# Nanobody design against 7-carboxy-7-deazaguanine synthase

The target is 7-carboxy-7-deazaguanine synthase from a Gammaproteobacteria bacterium: MNISELFHSIQGEGHLTGKPMFFIRTQGCSVKCPIREVCDQPESLGFKGGTRYTPAELAALALAAVGPRGWVSITGGEPLEQSDFDELVIACRQADLFINVQTSGLKRVNAPWDWCTVSPKAPVAQLQLLFAQELKVVFTGQSLAVLTDYYQQFSASNYYLQPCWRDGGCNTQETLDKVYELNRLGMQWEFSAQWHKYLGVR

The starting nanobody, numbered sequentially along its chain: QVQLVESGGGLVQSGDSLRLSCTASGRTFGINRMGWYRQAPGKRRELVADITSGGSTIYADSVKGRFTISRDNTKDTVYLQMNSLKPEDTAVYYCNAGDPWRSASYWGKGTQVTVSS

Modelled complex:
Amino acid sequence: MNISELFHSIQGEGHLTGKPMFFIRTQGCSVKCPIREVCDQPESLGFKGGTRYTPAELAALALAAVGPRGWVSITGGEPLEQSDFDELVIACRQADLFINVQTSGLKRVNAPWDWCTVSPKAPVAQLQLLFAQELKVVFTGQSLAVLTDYYQQFSASNYYLQPCWRDGGCNTQETLDKVYELNRLGMQWEFSAQWHKYLGVR
Amino acid sequence: QVQLVESGGGLVQSGDSLRLSCTASGRTFGINRMGWYRQAPGKRRELVADITSGGSTIYADSVKGRFTISRDNTKDTVYLQMNSLKPEDTAVYYCNAGDPWRSASYWGKGTQVTVSS
Repeated sequence: MNISELFHSIQGEGHLTGKPMFFIRTQGCSVKCPIREVCDQPESLGFKGGTRYTPAELAALALAAVGPRGWVSITGGEPLEQSDFDELVIACRQADLFINVQTSGLKRVNAPWDWCTVSPKAPVAQLQLLFAQELKVVFTGQSLAVLTDYYQQFSASNYYLQPCWRDGGCNTQETLDKVYELNRLGMQWEFSAQWHKYLGVR
Repeated sequence: QVQLVESGGGLVQSGDSLRLSCTASGRTFGINRMGWYRQAPGKRRELVADITSGGSTIYADSVKGRFTISRDNTKDTVYLQMNSLKPEDTAVYYCNAGDPWRSASYWGKGTQVTVSS
């Protein structure tokens, strides 16, 4: 797998907030690729950051960091685009690790994991994955209709709206007001902070 | 506290089929994944197949196309249909379940599958 970074930290977002995890951030995302395939510089799709690791090496590093029954978070660009993703799931299972996958939902997922977090970058009609343990939407000003479509058409146990964090601040109050508005309509959205930013951890 | 009870192991001939089942009981709320591992003499225990409550599956390459994992969520039961059995499939088969909410993993005591040539 091509890896952007590896680190041991606390999950700061969503339902798993507070869990110690070994984070595997993959390098590369074809979510930019349909647009970039037709862009002026198709050769720029060969951007090469990251380091090659085998699934076995990653599972060993994770086991050393978090121990058996510990958590691995597989995120990145788009981890589901790695050709050896299934081998990583198998290697982690054999090490008795729990697996969180964080994805855009634009690719169908076929490997078993313990916890899937979908953070959509596109309307619900464009998603290939329509169920997960949690849907976590970064609030950039999406309409009530868009958010209602996610709630009605995406099957999740947990629905989170998360403020969009930028240099020096975020849209926290606007995000919270939107959560109140959605829930007054009978939905059950929750607010997700990015606790790692407040705590000064990675 | 979850107990996993396996059944369906036995002695069969090469080319035969066998169906394993495993039922979870006790505090089963929170179990997401259930699956099968096997251990042959002198070998490490290896994943055979795994399935989530949502129906996503994964198989070891050695069993793809021959084995099928399925699940009845209303009974907390997982099944392994093993077709076209080979002597190399001879092992103790263990049921496994994972509860991500409790960060807990459970194992059955295993059932012997023996495939004679």

Every structure and binding change here is computed by a prediction model, not measured.

## CDR2 and the target surface around Pro112

The first candidate carries the swap D50W. The binder's Asp50, in CDR2, forms a salt bridge with target Arg93 and rests against target Pro112. This candidate scores far below the starting design, our initial reference. The model cannot place it with confidence; presumably the indole is too bulky here, and it gives up the charge that paired with Arg93.

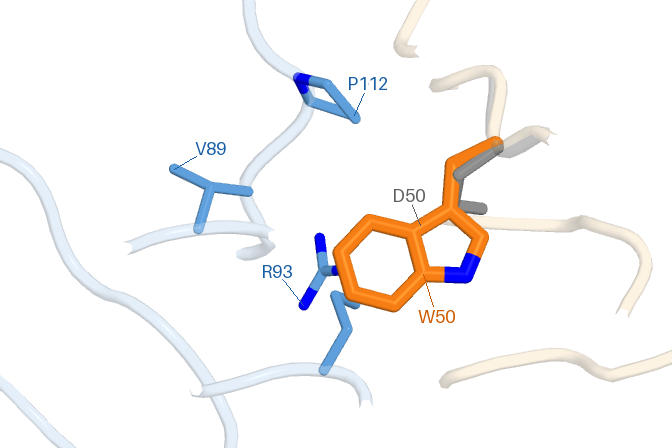
D50W laid onto the reference pose near target Val89, Arg93 and Pro112, with the old side chain gray, the new one orange and target residues blue. Only one of the repeated predictions is pictured each time, with dashes for its possible hydrogen bonds; the text goes by what most predictions agree on, which may be fewer bonds.

I58L alters a CDR2 isoleucine that lies against target Asp86, Val89, Ile90 and Pro112. The result is a poorer predicted binder. Leucine keeps the hydrophobic partners but loses Asp86, suggesting that isoleucine's branching fits this patch more closely.

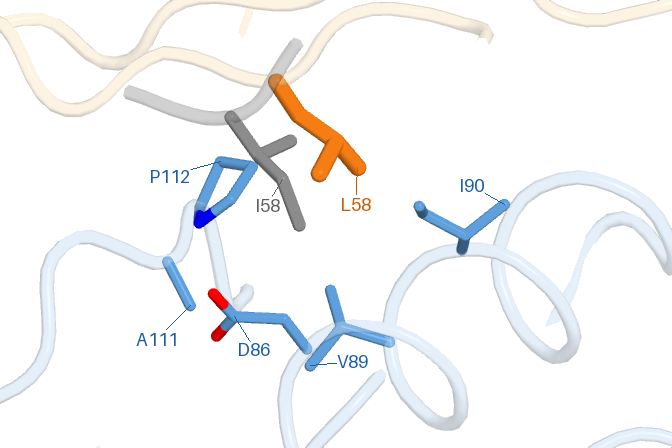
I58L with target Asp86, Val89, Ile90, Ala111 and Pro112.

Ser56 of CDR2 only grazes the target loop at Asn110, Ala111 and Pro112. With S56K, the candidate scores far below the reference. No reliable binding arrangement emerges, perhaps because this largely nonpolar stretch offers lysine's charge no partner.

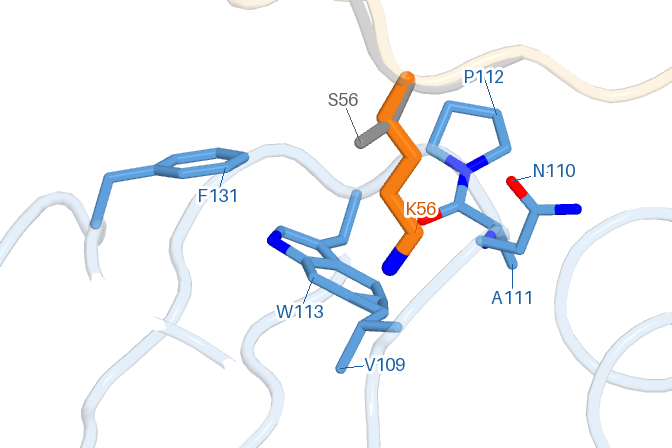
S56K laid onto the reference pose, beside target residues Val109 to Trp113 and Phe131.

S56M replaces the same lightly engaged serine with methionine. This is a better predicted binder and becomes the reference. Met56 settles against target Ala111, Pro112, Trp113 and Phe131, where a flexible, uncharged chain probably covers nonpolar surface that serine left open.

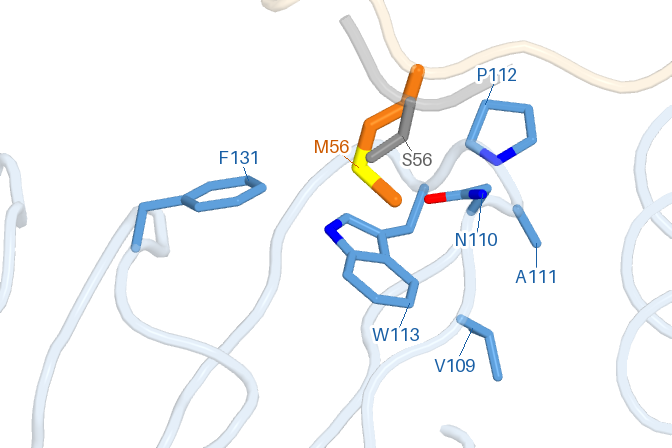
S56M beside target residues Val109 to Trp113 and Phe131.

M56L then trades that methionine, with its reach to target Trp113 and Phe131, for leucine. The candidate scores about level with the reference, so Met56 stays. Leucine lies along target Asn110 through Trp113 and misses Phe131, which therefore seems dispensable.

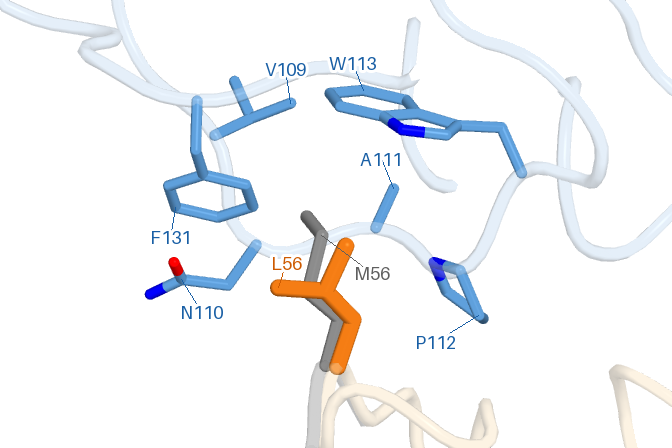
M56L against target residues Val109 to Trp113 and Phe131.

D50E lengthens the binder's acid that pairs with target Arg93 and touches Pro112. It scores above the reference and is carried forward with Met56. Glu50 keeps both interactions and also leans against Arg93, although the binder's Arg33 loses a salt bridge to target Asp96. The extra methylene likely gives a snugger fit while preserving the charge.

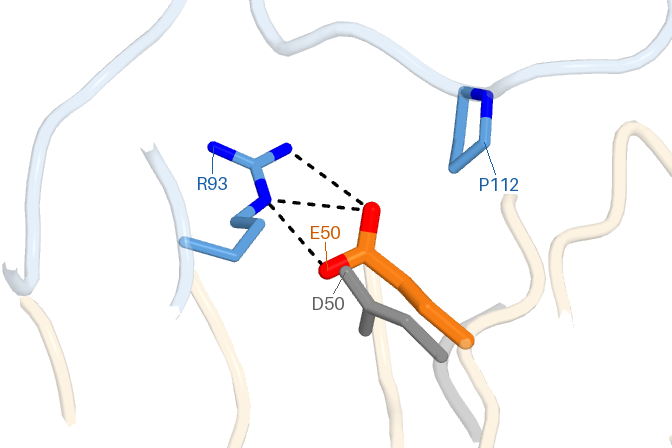
D50E with target Arg93 and Pro112.

## The CDR3 edge near target Phe98

A104V enlarges a CDR3 alanine that just brushes target Phe98. Predicted binding is essentially unchanged, and the swap is not kept. Valine makes no closer approach, so it appears to add nothing useful, and the binder's Ser105 slips away from target Arg69.

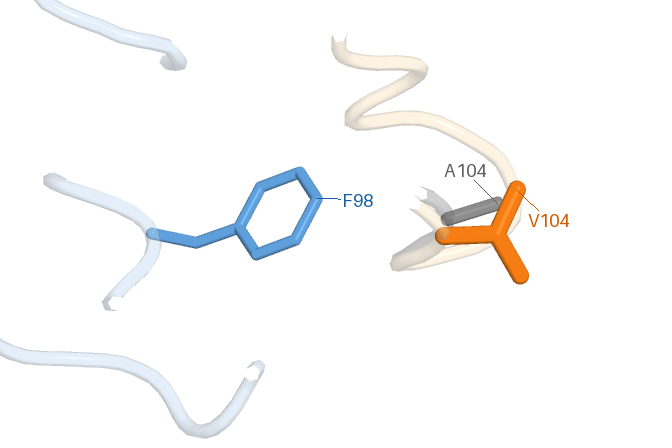
A104V near target Phe98.

## CDR2 along the target loop

M56G removes the binder side chain that now spans target Asn110 through Trp113 and Phe131. The candidate scores about the same as the reference, which retains methionine. Glycine only skims the loop, but the binder's Asn32 gains hydrogen bonds to the backbone of target Trp113 and Asp114, and its Arg45 backbone bonds to target Gln94. These may compensate; either way, a large side chain at 56 is not essential in this background.

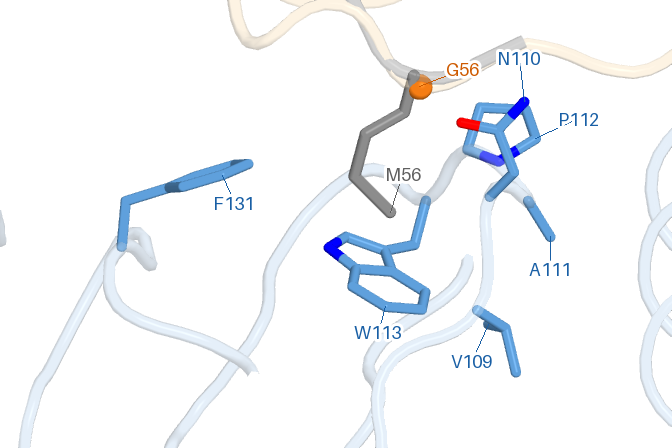
M56G beside target residues Val109 to Trp113 and Phe131.

The binder's Thr52 sits against target Pro112, and T52Y puts an aromatic ring there. This is a much poorer predicted binder. Tyrosine reaches target Trp113 as well as Pro112, and the binder's Asn32 gains a backbone partner in target Asp114. However, Glu50 loses its close packing with Arg93 and Pro112, and the binder's Thr57 loses its backbone hydrogen bond to target Asn110. The ring probably wedges CDR2 away from the surface.

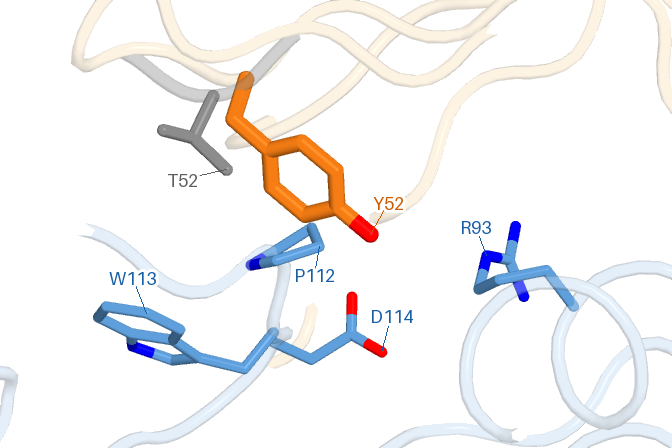
T52Y with target Arg93, Pro112, Trp113 and Asp114.

## CDR3 at target Trp71

P100Y changes the CDR3 proline that rests on target Trp71 and Asp114. It scores on a par with the reference, and proline stays. Tyr100 meets target Trp71, Phe98 and Trp115, but the binder's Trp101 loses target His15 and Trp115, and its Ser103 loses a hydrogen bond to target Lys19. The new aromatic contacts seem to come at the neighbours' expense.

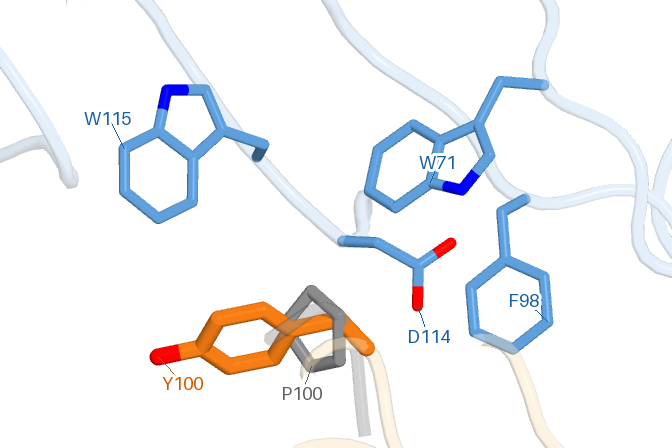
P100Y among target Trp71, Phe98, Asp114 and Trp115.

## The CDR2 backbone

T57V swaps a binder threonine whose backbone hydrogen-bonds to the backbone of target Asn110. The prediction hardly moves, and the reference stands. Valine makes the same bond, as one might expect of a similarly shaped residue when the interaction belongs to the main chain.

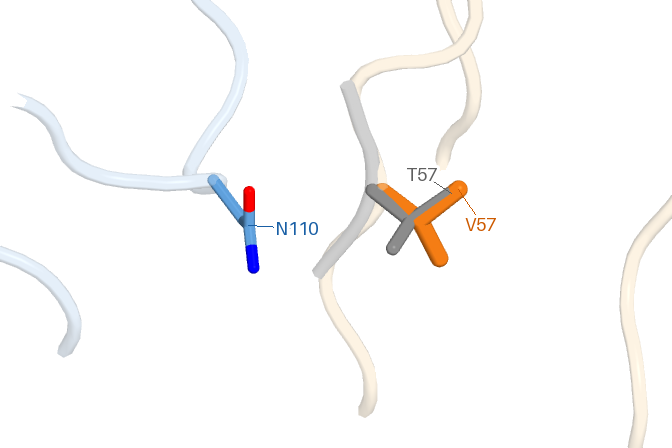
T57V next to target Asn110.

## CDR3 near target Arg69 and Asp96

A104W returns to the binder alanine at the fringe of target Phe98. This candidate scores far below the reference. Tryptophan still makes only glancing contact, and the binder's Ser105 loses target Arg69. Valine caused that same loss without penalty, so the contacts do not explain the drop; the bulk may disturb CDR3's shape.

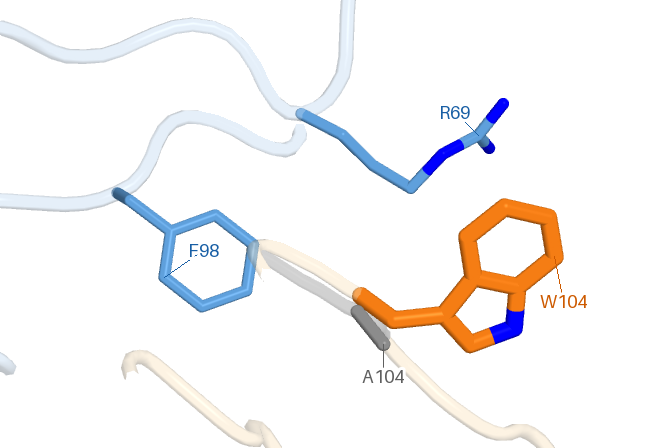
A104W with target Arg69 and Phe98.

The binder's Ser105 touches target Arg69 and hydrogen-bonds to target Asp96. Swapping it in S105R gives a much poorer predicted binder. Arginine forms a salt bridge with Asp96, and the binder's Asn32 and Trp101 gain contacts, but the new positive charge lies right beside Arg69. Repulsion or crowding there plausibly outweighs the gains.

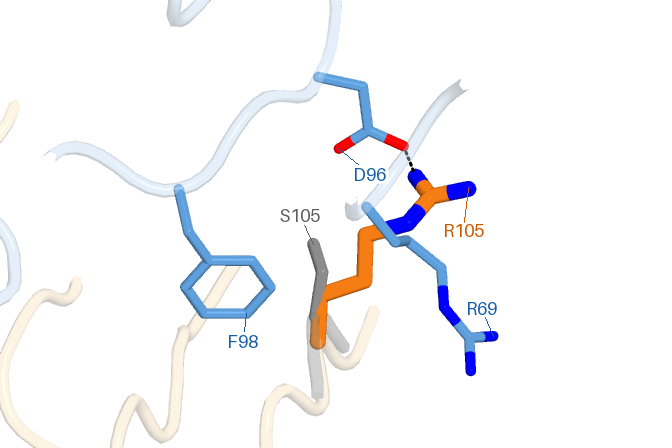
S105R with target Arg69, Asp96 and Phe98.

## CDR1 and CDR3 around target Phe98

In CDR1, Arg33 forms a salt bridge with target Asp114 while pressing against the like-charged target Arg93. The candidate with R33Y scores above the reference and replaces it. Tyr33 lies against Arg93 and target Phe98, probably relieving repulsion while supplying a flat packing surface. The binder's Asn32 gains hydrogen bonds to Asp114 and the target Trp113 backbone, and its Leu47 reaches target Gln94. In exchange, binder Trp101 loses target His15, and binder Ser103 loses its bonds to target Lys19 and Trp71.

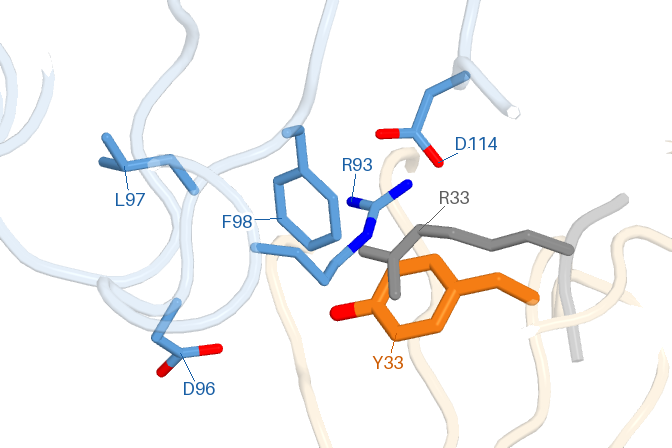
R33Y with target Arg93, Asp96, Leu97, Phe98 and Asp114.

P100H replaces the CDR3 proline, now nestled against target Trp71, Phe98 and Asp114. The candidate falls far below the reference in score, and its placement on the target is uncertain. Size alone is an unlikely cause, since tyrosine was tolerated, albeit before R33Y. The polar imidazole may suit this aromatic patch poorly.

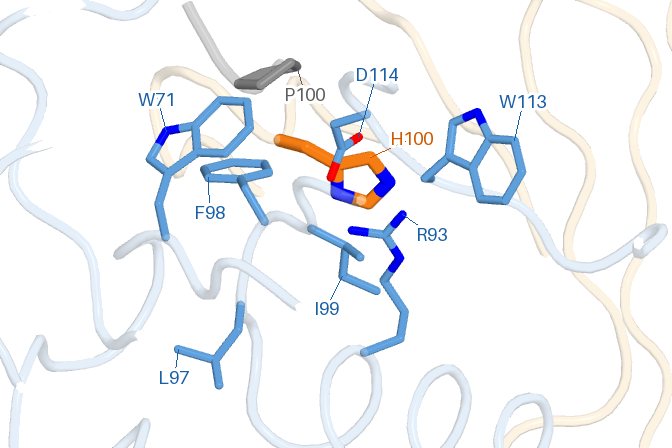
P100H laid onto the reference pose, near target Trp71, Arg93, Phe98, Trp113 and Asp114.

Y33V shrinks the binder ring that lies against target Arg93 and Phe98. It is a poorer predicted binder, so tyrosine stays. Valine makes only faint contact with target Arg93, Trp113 and Asp114. Binder Trp101 gains target Lys19, but binder Asn32 loses its hydrogen bonds and Glu50 loses target Pro112. Tyrosine thus seems to contribute by filling the space, beyond simply removing a charge.

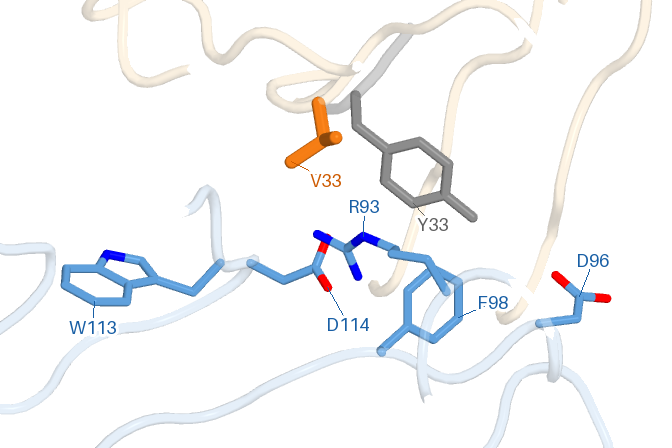
Y33V with target Arg93, Asp96, Phe98, Trp113 and Asp114.

## What the target wants from a binder

The best design combines R33Y, D50E and S56M. It is a far better predicted binder than the start, with a confidently modelled interface: QVQLVESGGGLVQSGDSLRLSCTASGRTFGINYMGWYRQAPGKRRELVAEITSGGMTIYADSVKGRFTISRDNTKDTVYLQMNSLKPEDTAVYYCNAGDPWRSASYWGKGTQVTVSS

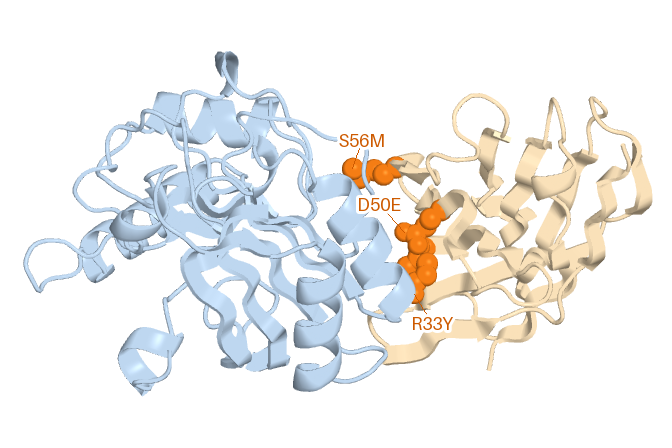
The whole final complex, with the target pale blue, the binder pale orange and side chains that differ from the start as orange spheres.

The predictions favor a binder built around target Arg93 and Pro112. Position 50 does best with an acid, glutamate over aspartate, and position 33 with an uncharged aromatic that spans target Arg93 and Phe98. Around Pro112, they favor a compact threonine at 52 and isoleucine at 58. Methionine at 56 improves on serine, though leucine and glycine each match it, while 57 contributes through its backbone.

In CDR3, the predictions favor proline, or possibly tyrosine, at 100 against target Trp71, a small residue at 104, and serine at 105 between target Arg69 and Asp96. The binder's Asn32, Tyr37, Leu47 and Trp101 also carry the modelled interface, but none was varied.

They disfavor large rings at binder positions 50, 52 and 104, histidine at 100, and positive charge at 33, 56 or 105. Even a salt bridge appears to be a poor bargain when it places the binder's arginine beside one of the target's own.